The target was Transcription regulator TrmB N-terminal domain-containing protein.

Target sequence: MSDKMLETETASATAPSLPRELQSPRAKLVYLYLTTNGDATVSEMGESLGMKKLSLYSILKTLRSEGLVDCDGDCYVPN

Starting minibinder: SKEEEIFEKALEYAAKIIELMQKIAKEIAEEEGESYEEIMKKTKKFIKKIISIAKGERKPKSKELKKKAKKLKKKIKKLLEKN

The predicted pose of the binder on its target:
Amino acid sequence: MSDKMLETETASATAPSLPRELQSPRAKLVYLYLTTNGDATVSEMGESLGMKKLSLYSILKTLRSEGLVDCDGDCYVPN
Amino acid sequence: SKEEEIFEKALEYAAKIIELMQKIAKEIAEEEGESYEEIMKKTKKFIKKIISIAKGERKPKSKELKKKAKKLKKKIKKLLEKN
């Protein structure tokens, strides 16, 4: 059995490494939030990150177009 | 024990998130001309969630893990108090 089985099957598999495709620091912040929080509504992201909903919708649209997040009902989730 | 290893990984994970947030906040400040301190204030709720993960969901059973959790808590507290 492998000596490092804990590292391969833990939440560390979703560790916060940001895709290099993200050029906008605001987009990096939103993606970091989703990967650490799991899922969130736009309202939750706005409160936790201090961002206006209009800015979030624009960023989330870009993240969706790049395949980095998806929309599940009222919640956004990381892919 | 596995519980101690999982807790240690959670602390390392939380510390890495905070470092990334600081880097991102500096990039936002440079790009948008907003002060770094204001950006960190506005992300305070996110930082508090990270602290909750490090402090409240799992209790360390060993002295070593308690020390690591305490160090992470101090680092996060300094970020929250630095305007």

All structures and binding effects described here were computed, not measured.

## Trial 1: E5L/I17D

E5L/I17D left predicted affinity about the same and was not kept. In the binder's first helix, Ile17 had rested against target Pro16 and Leu32, whereas Asp17 only grazed Leu32 and Thr36. The pose shifted, and binder Tyr13 left target Ala15 and Pro16. Position 5 made no lasting contact either way. The contacts did not explain why these losses were tolerated.

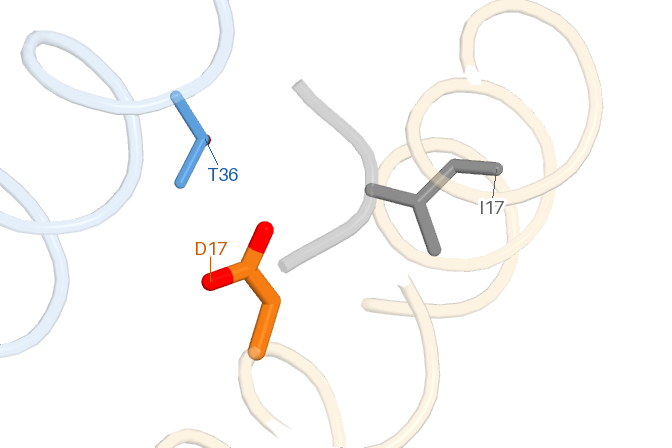
I17D near target Thr36, with the old binder overlaid on the new pose, the old side chain gray, the new orange and the target blue. Here and below, any dashes link polar atoms that lie close in one sampled model; the discussion ignores those that don't recur across predictions.

## Trial 2: E31Q

With E31Q, the modelled interaction was essentially unchanged, and the starting design stayed. Both side chains lay against target Pro25 from the first helix, suggesting that this contact needed no charge. Binder Lys49 lost its hydrogen bond to target Tyr33.

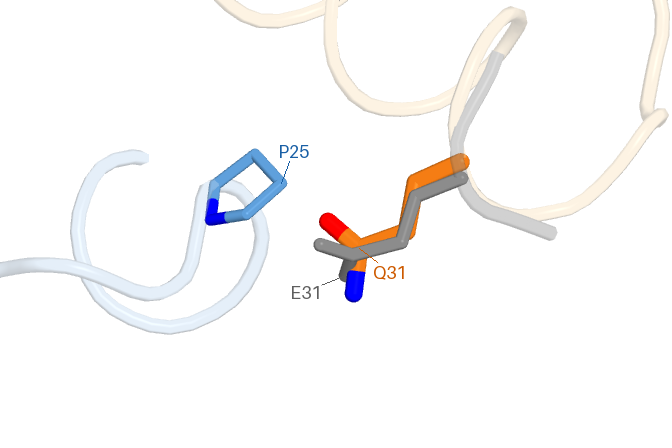
E31Q beside target Pro25.

## Trial 3: I17P/F46L

I17P/F46L was predicted to impair binding severely and was dropped. In the binder's second helix, Phe46 had touched target Leu32, Tyr33, Thr36, Ser48 and Leu49; the smaller Leu46 retained only Tyr33. Binder Pro17 scarcely reached target Leu32, and the pose moved. Lost aromatic packing or a helix strained by proline could each have contributed.

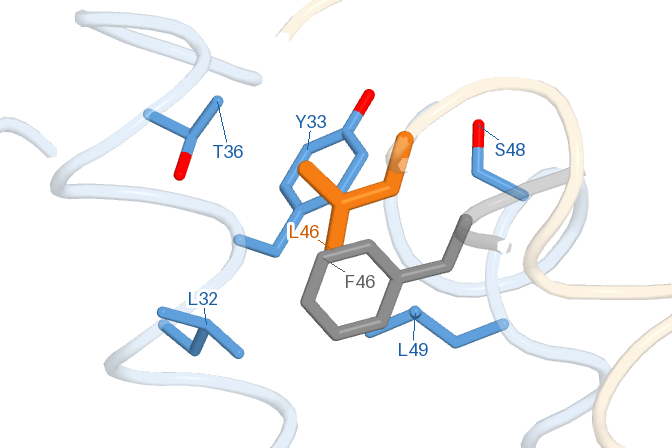
F46L with target Leu32, Tyr33, Thr36, Ser48 and Leu49.

## Trial 4: I24V/T43W

I24V/T43W made predicted affinity fall sharply and was discarded. Shortening first-helix Ile24 preserved contact with target Pro25 and Leu29 but lost Leu18 and Lys28. On the second helix, Trp43 added contact with target Leu29 and a hydrogen bond to the Leu49 backbone. An underfilled hydrophobic patch or the bulk of tryptophan may have outweighed those gains.

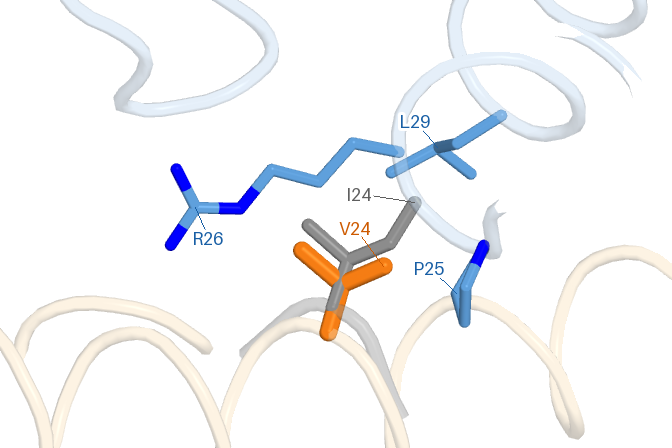
I24V with target Pro25, Arg26 and Leu29, the old binder overlaid on the new pose.

## Trial 5: K45R

K45R made no appreciable difference to predicted binding and was not adopted. From the second helix, arginine reproduced lysine's salt bridge to target Glu47 and its contact with Ser48, as might be expected of another long, positive side chain.

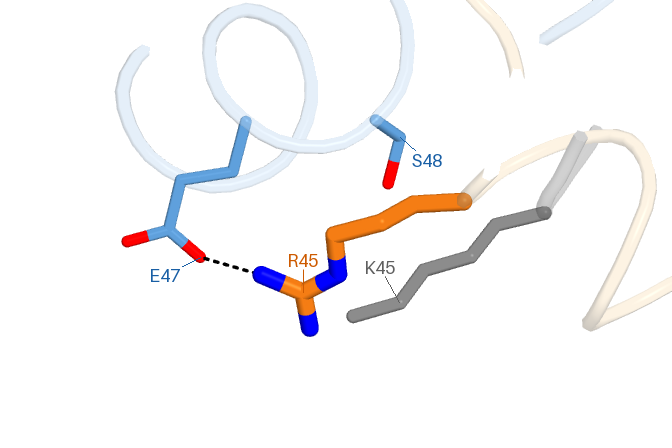
K45R beside target Glu47 and Ser48.

## Trial 6: F46K

F46K made the design far less likely to bind, by the model, and was rejected. Lys46 formed a salt bridge with target Glu44 but gave up all of phenylalanine's packing. Binder Val-free neighbours Thr43 and Lys45 also lost contacts. This single mutation suggested that a charge pair could not replace a ring on this largely hydrophobic surface.

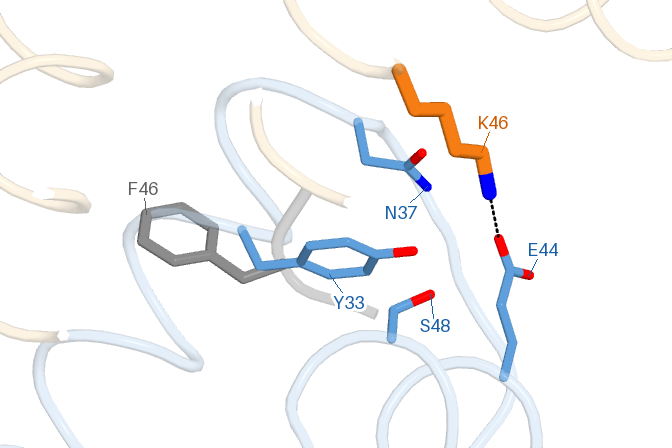
F46K with target Tyr33, Asn37, Glu44 and Ser48, the old binder overlaid on the new pose.

## Trial 7: Y13F

Y13F was predicted to improve binding and gave the best design so far. In the first helix, Phe13 kept tyrosine's contacts with target Ala15 and Pro16 and added Thr14 and Thr36, although binder Phe46 lost touch with Thr36. Removing the hydroxyl probably let the ring settle better between the target's loop and helix.

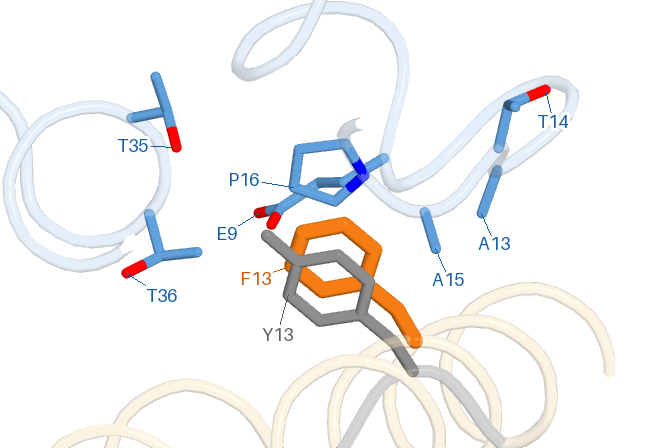
Y13F among target residues including Thr14, Ala15, Pro16 and Thr36.

## Trial 8: K9R/F46W

After K9R/F46W, the modelled interaction got weaker, so neither was kept. Trp46 reached target Leu29 but lost the packing and backbone hydrogen bond with Ser48, while binder Lys45 lost its salt bridge to target Glu47. The larger ring may have displaced its neighbours. However, Arg9 also lost a marginal contact with target Ala13, and the two effects were not separated.

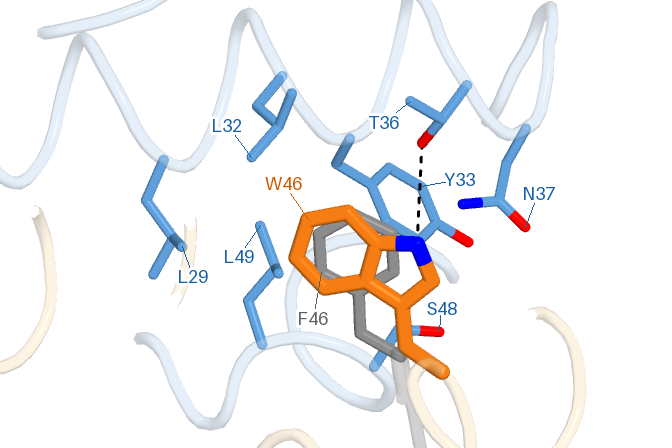
F46W among target residues including Leu29, Leu32, Tyr33, Ser48 and Leu49.

## Trial 9: K49L

K49L left the design about as likely to bind, by the model, and was set aside. This second-helix position traded hydrogen bonds to target Tyr33 and Ser48 for contact with Asn37. Those bonds may have been worth little, since water competes for polar groups at a surface.

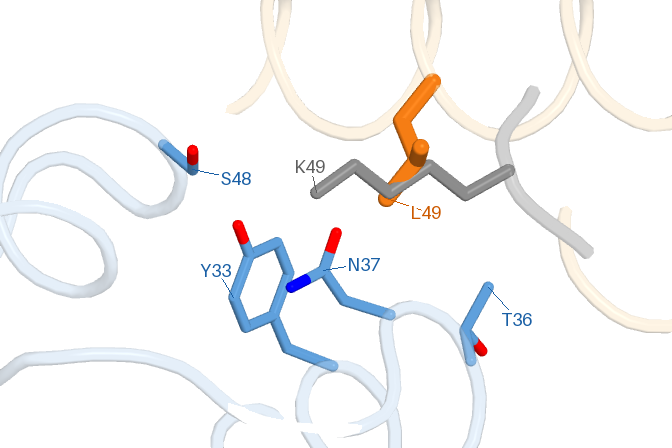
K49L with target Tyr33, Thr36, Asn37 and Ser48.

## Trial 10: I17T/T43V

With I17T/T43V, predicted affinity rose, and both joined Y13F in the best design so far. Thr17 held target Leu32 but released Pro16 and Thr36. Meanwhile, binder Leu20 gained target Pro16 and Leu18, and binder Phe46 regained Thr36. Val43 touched target Leu49 as threonine had. A smaller residue 17 may have let its neighbours approach, or valine may have suited the leucine better; neither mutation was tried alone.

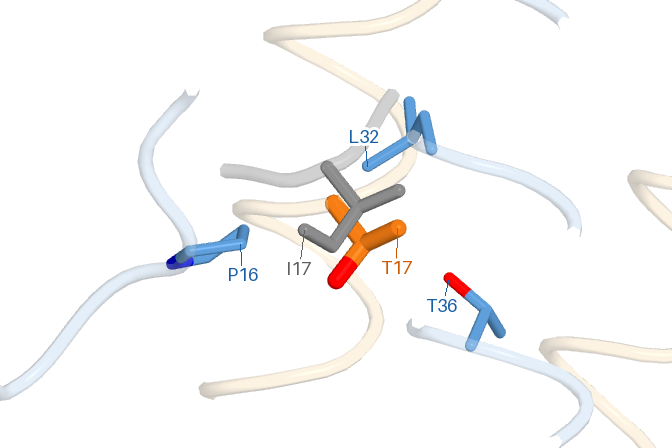
I17T with target Pro16, Leu32 and Thr36.

## Trial 11: K42R

K42R was predicted to diminish binding and was dropped. From the second helix, Lys42 had only brushed the target stretch from Glu47 to Gly50. Arg42 lay close to target Arg26, so repulsion between positive charges was the likely cause.

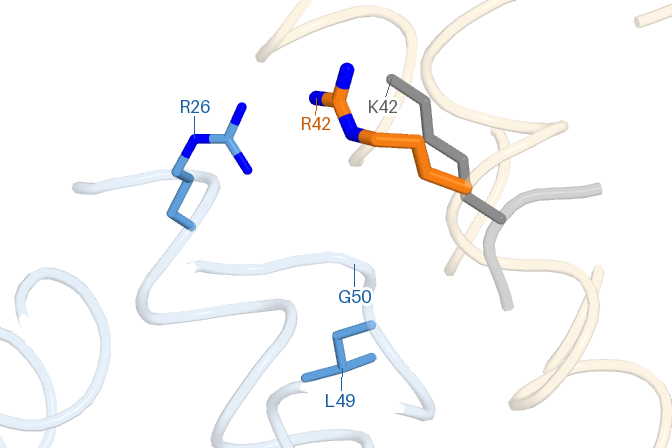
K42R with target Arg26, Leu49 and Gly50.

## Trial 12: K59G

K59G had little effect on predicted affinity and was not carried forward. This binder loop position made no persistent contact with the target as either lysine or glycine.

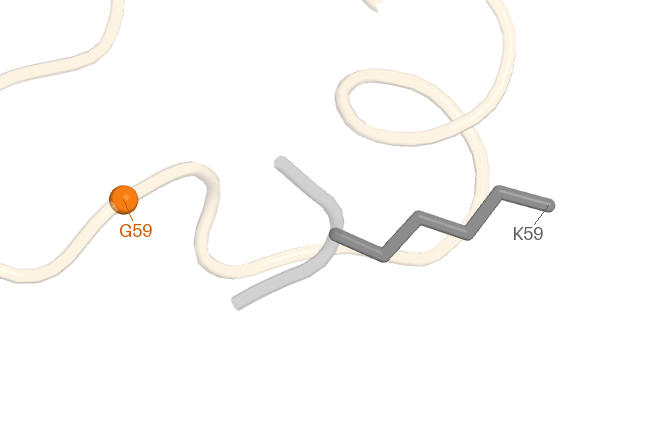
K59G, with the old binder overlaid on the new pose and no target residue close enough to draw.

## Trial 13: K45R/I53M

Under K45R/I53M, the modelled interaction held roughly steady, and neither was retained. Arg45 kept contact with target Ser48 and made a salt bridge to Glu47, which binder Lys45 now lacked. Further along the second helix, Met53 lay against target Thr36 and Asn37, where isoleucine had only skimmed Thr36. These additions may have been too peripheral to matter.

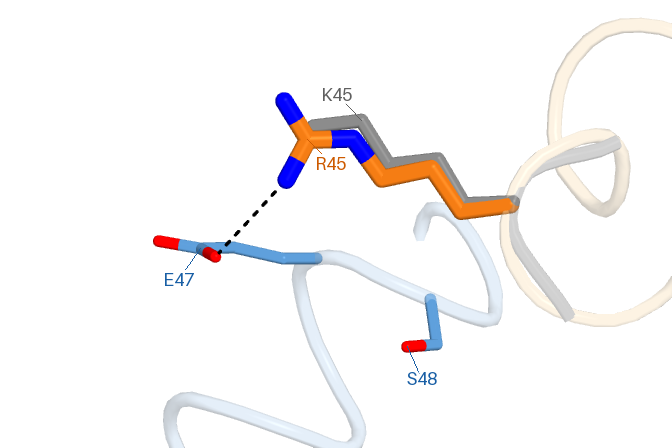
K45R near target Glu47 and Ser48.

## Trial 14: A10N/I53M

A10N/I53M left predicted binding about level with the best design so far, which stayed in place. Met53 again reached target Thr36 and Asn37, while first-helix position 10 had no stable contact before or after. The cost of ordering a flexible methionine may have offset its extra packing.

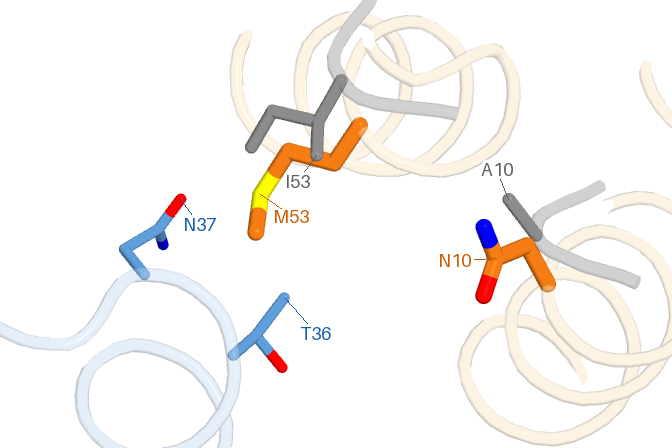
I53M and A10N, with target Thr36 and Asn37.

## Trial 15: A10N

A10N alone hardly moved predicted affinity and was not kept. Neither alanine nor asparagine engaged the target consistently. Binder Lys49 recovered its hydrogen bond to target Tyr33 without evident benefit, again suggesting that this bond counted for little.

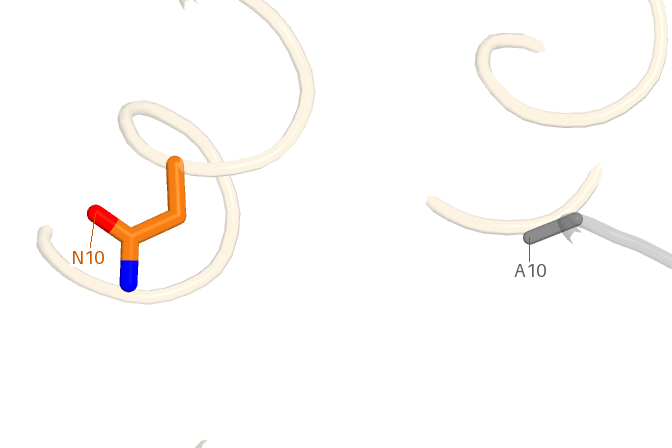
A10N, with the old binder overlaid on the new pose and no target residue near enough to show.

## Trial 16: K9R/E32D

K9R/E32D made the design less likely to bind, by the model, and was discarded. Late in the first helix, Glu32 had both lain along target Arg26 and formed a salt bridge with it; the shorter Asp32 kept only the bridge. Binder Leu20 also lost target Pro16. Reduced reach was a plausible cause, though K9R, which made no steady contact, could not be excluded.

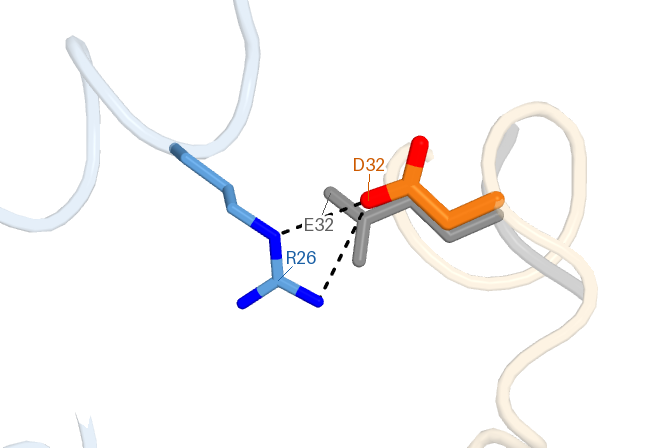
E32D beside target Arg26.

## Trial 17: K49L

K49L, now tried with Thr17 and Val43 in place, left the modelled interaction much as it was and was not adopted. Leu49 kept lysine's contact with target Asn37 and added Tyr33 as the pose shifted. The position seemed to accept either a charged or a hydrophobic side chain.

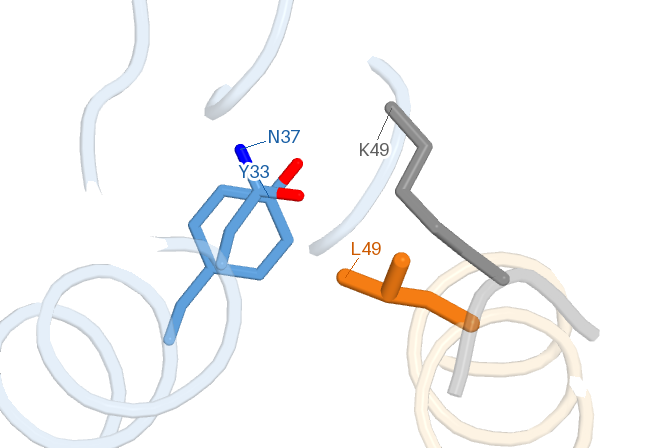
K49L beside target Tyr33 and Asn37.

## Trial 18: E32K/E34S

E32K/E34S was predicted to diminish binding greatly and was rejected. Binder Glu32 and Glu34, the latter in the loop after the first helix, had both formed salt bridges with target Arg26. Lys32 hardly reached it, Ser34 had no lasting contact, and the pose changed. Removing both acidic partners while adding a positive charge probably caused the decline, although each mutation's share was unknown.

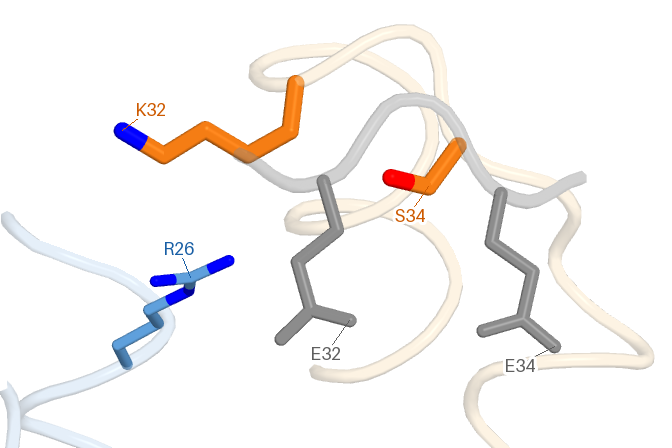
E32K and E34S near target Arg26, the old binder overlaid on the new pose.

## Trial 19: K45R/N83Y

With K45R/N83Y, predicted affinity fell, and the pair was dropped. Arg45 again added a salt bridge to target Glu47 while still touching Ser48. The binder's terminal residue 83 made no steady contact in either form. The earlier neutral results with K45R cast suspicion on N83Y, but the contacts offered no explanation.

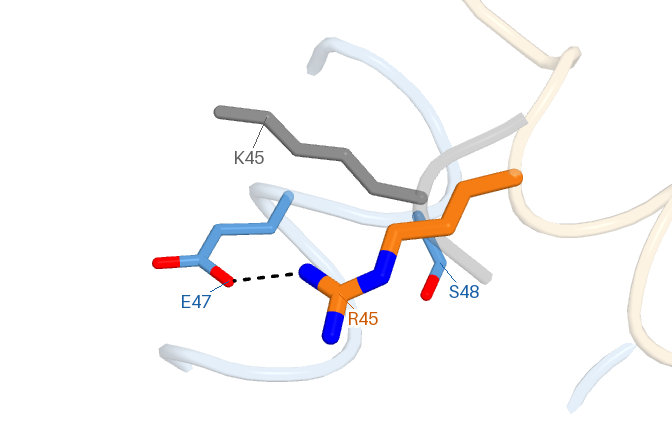
K45R with target Glu47 and Ser48.

## What the predictions favor

The best design overall carried Y13F/I17T/T43V. It was predicted to bind better than the start, with a confidently modelled interface.

Final sequence: SKEEEIFEKALEFAAKTIELMQKIAKEIAEEEGESYEEIMKKVKKFIKKIISIAKGERKPKSKELKKKAKKLKKKIKKLLEKN

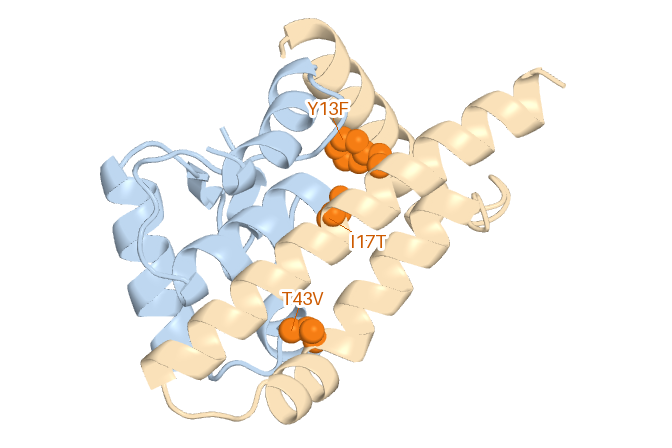
The final complex, with the target pale blue, the binder pale orange and the side chains changed by Y13F/I17T/T43V as orange spheres.

The predictions favored a hydrophobic face spread over two binder helices. On the first, Phe13 covered target Thr14, Ala15 and Pro16 and did better than tyrosine. Binder Leu20 met target Pro16, Leu18 and Leu32, and binder Ile24 met Leu18, Pro25, Lys28 and Leu29. On the second helix, Phe46 spanned target Leu32, Tyr33, Thr36, Ser48 and Leu49. Small, branched Thr17 and Val43 were favored as a pair, facing target Leu32 and Leu49 respectively.

Beside this face, the models favored acidic binder residues around target Arg26, supplied by Glu32 and Glu34. Binder Glu27 paired with target Lys28 but was never varied. Extra contacts from binder positions 45, 49 and 53 brought no clear predicted gain.

The predictions argued most directly against lysine at binder position 46 and arginine at 42. On the less certain evidence of paired mutations, they also disfavored resizing Phe46, shortening Ile24 or Glu32, placing proline at 17 or tryptophan at 43, and removing the acids that flank target Arg26.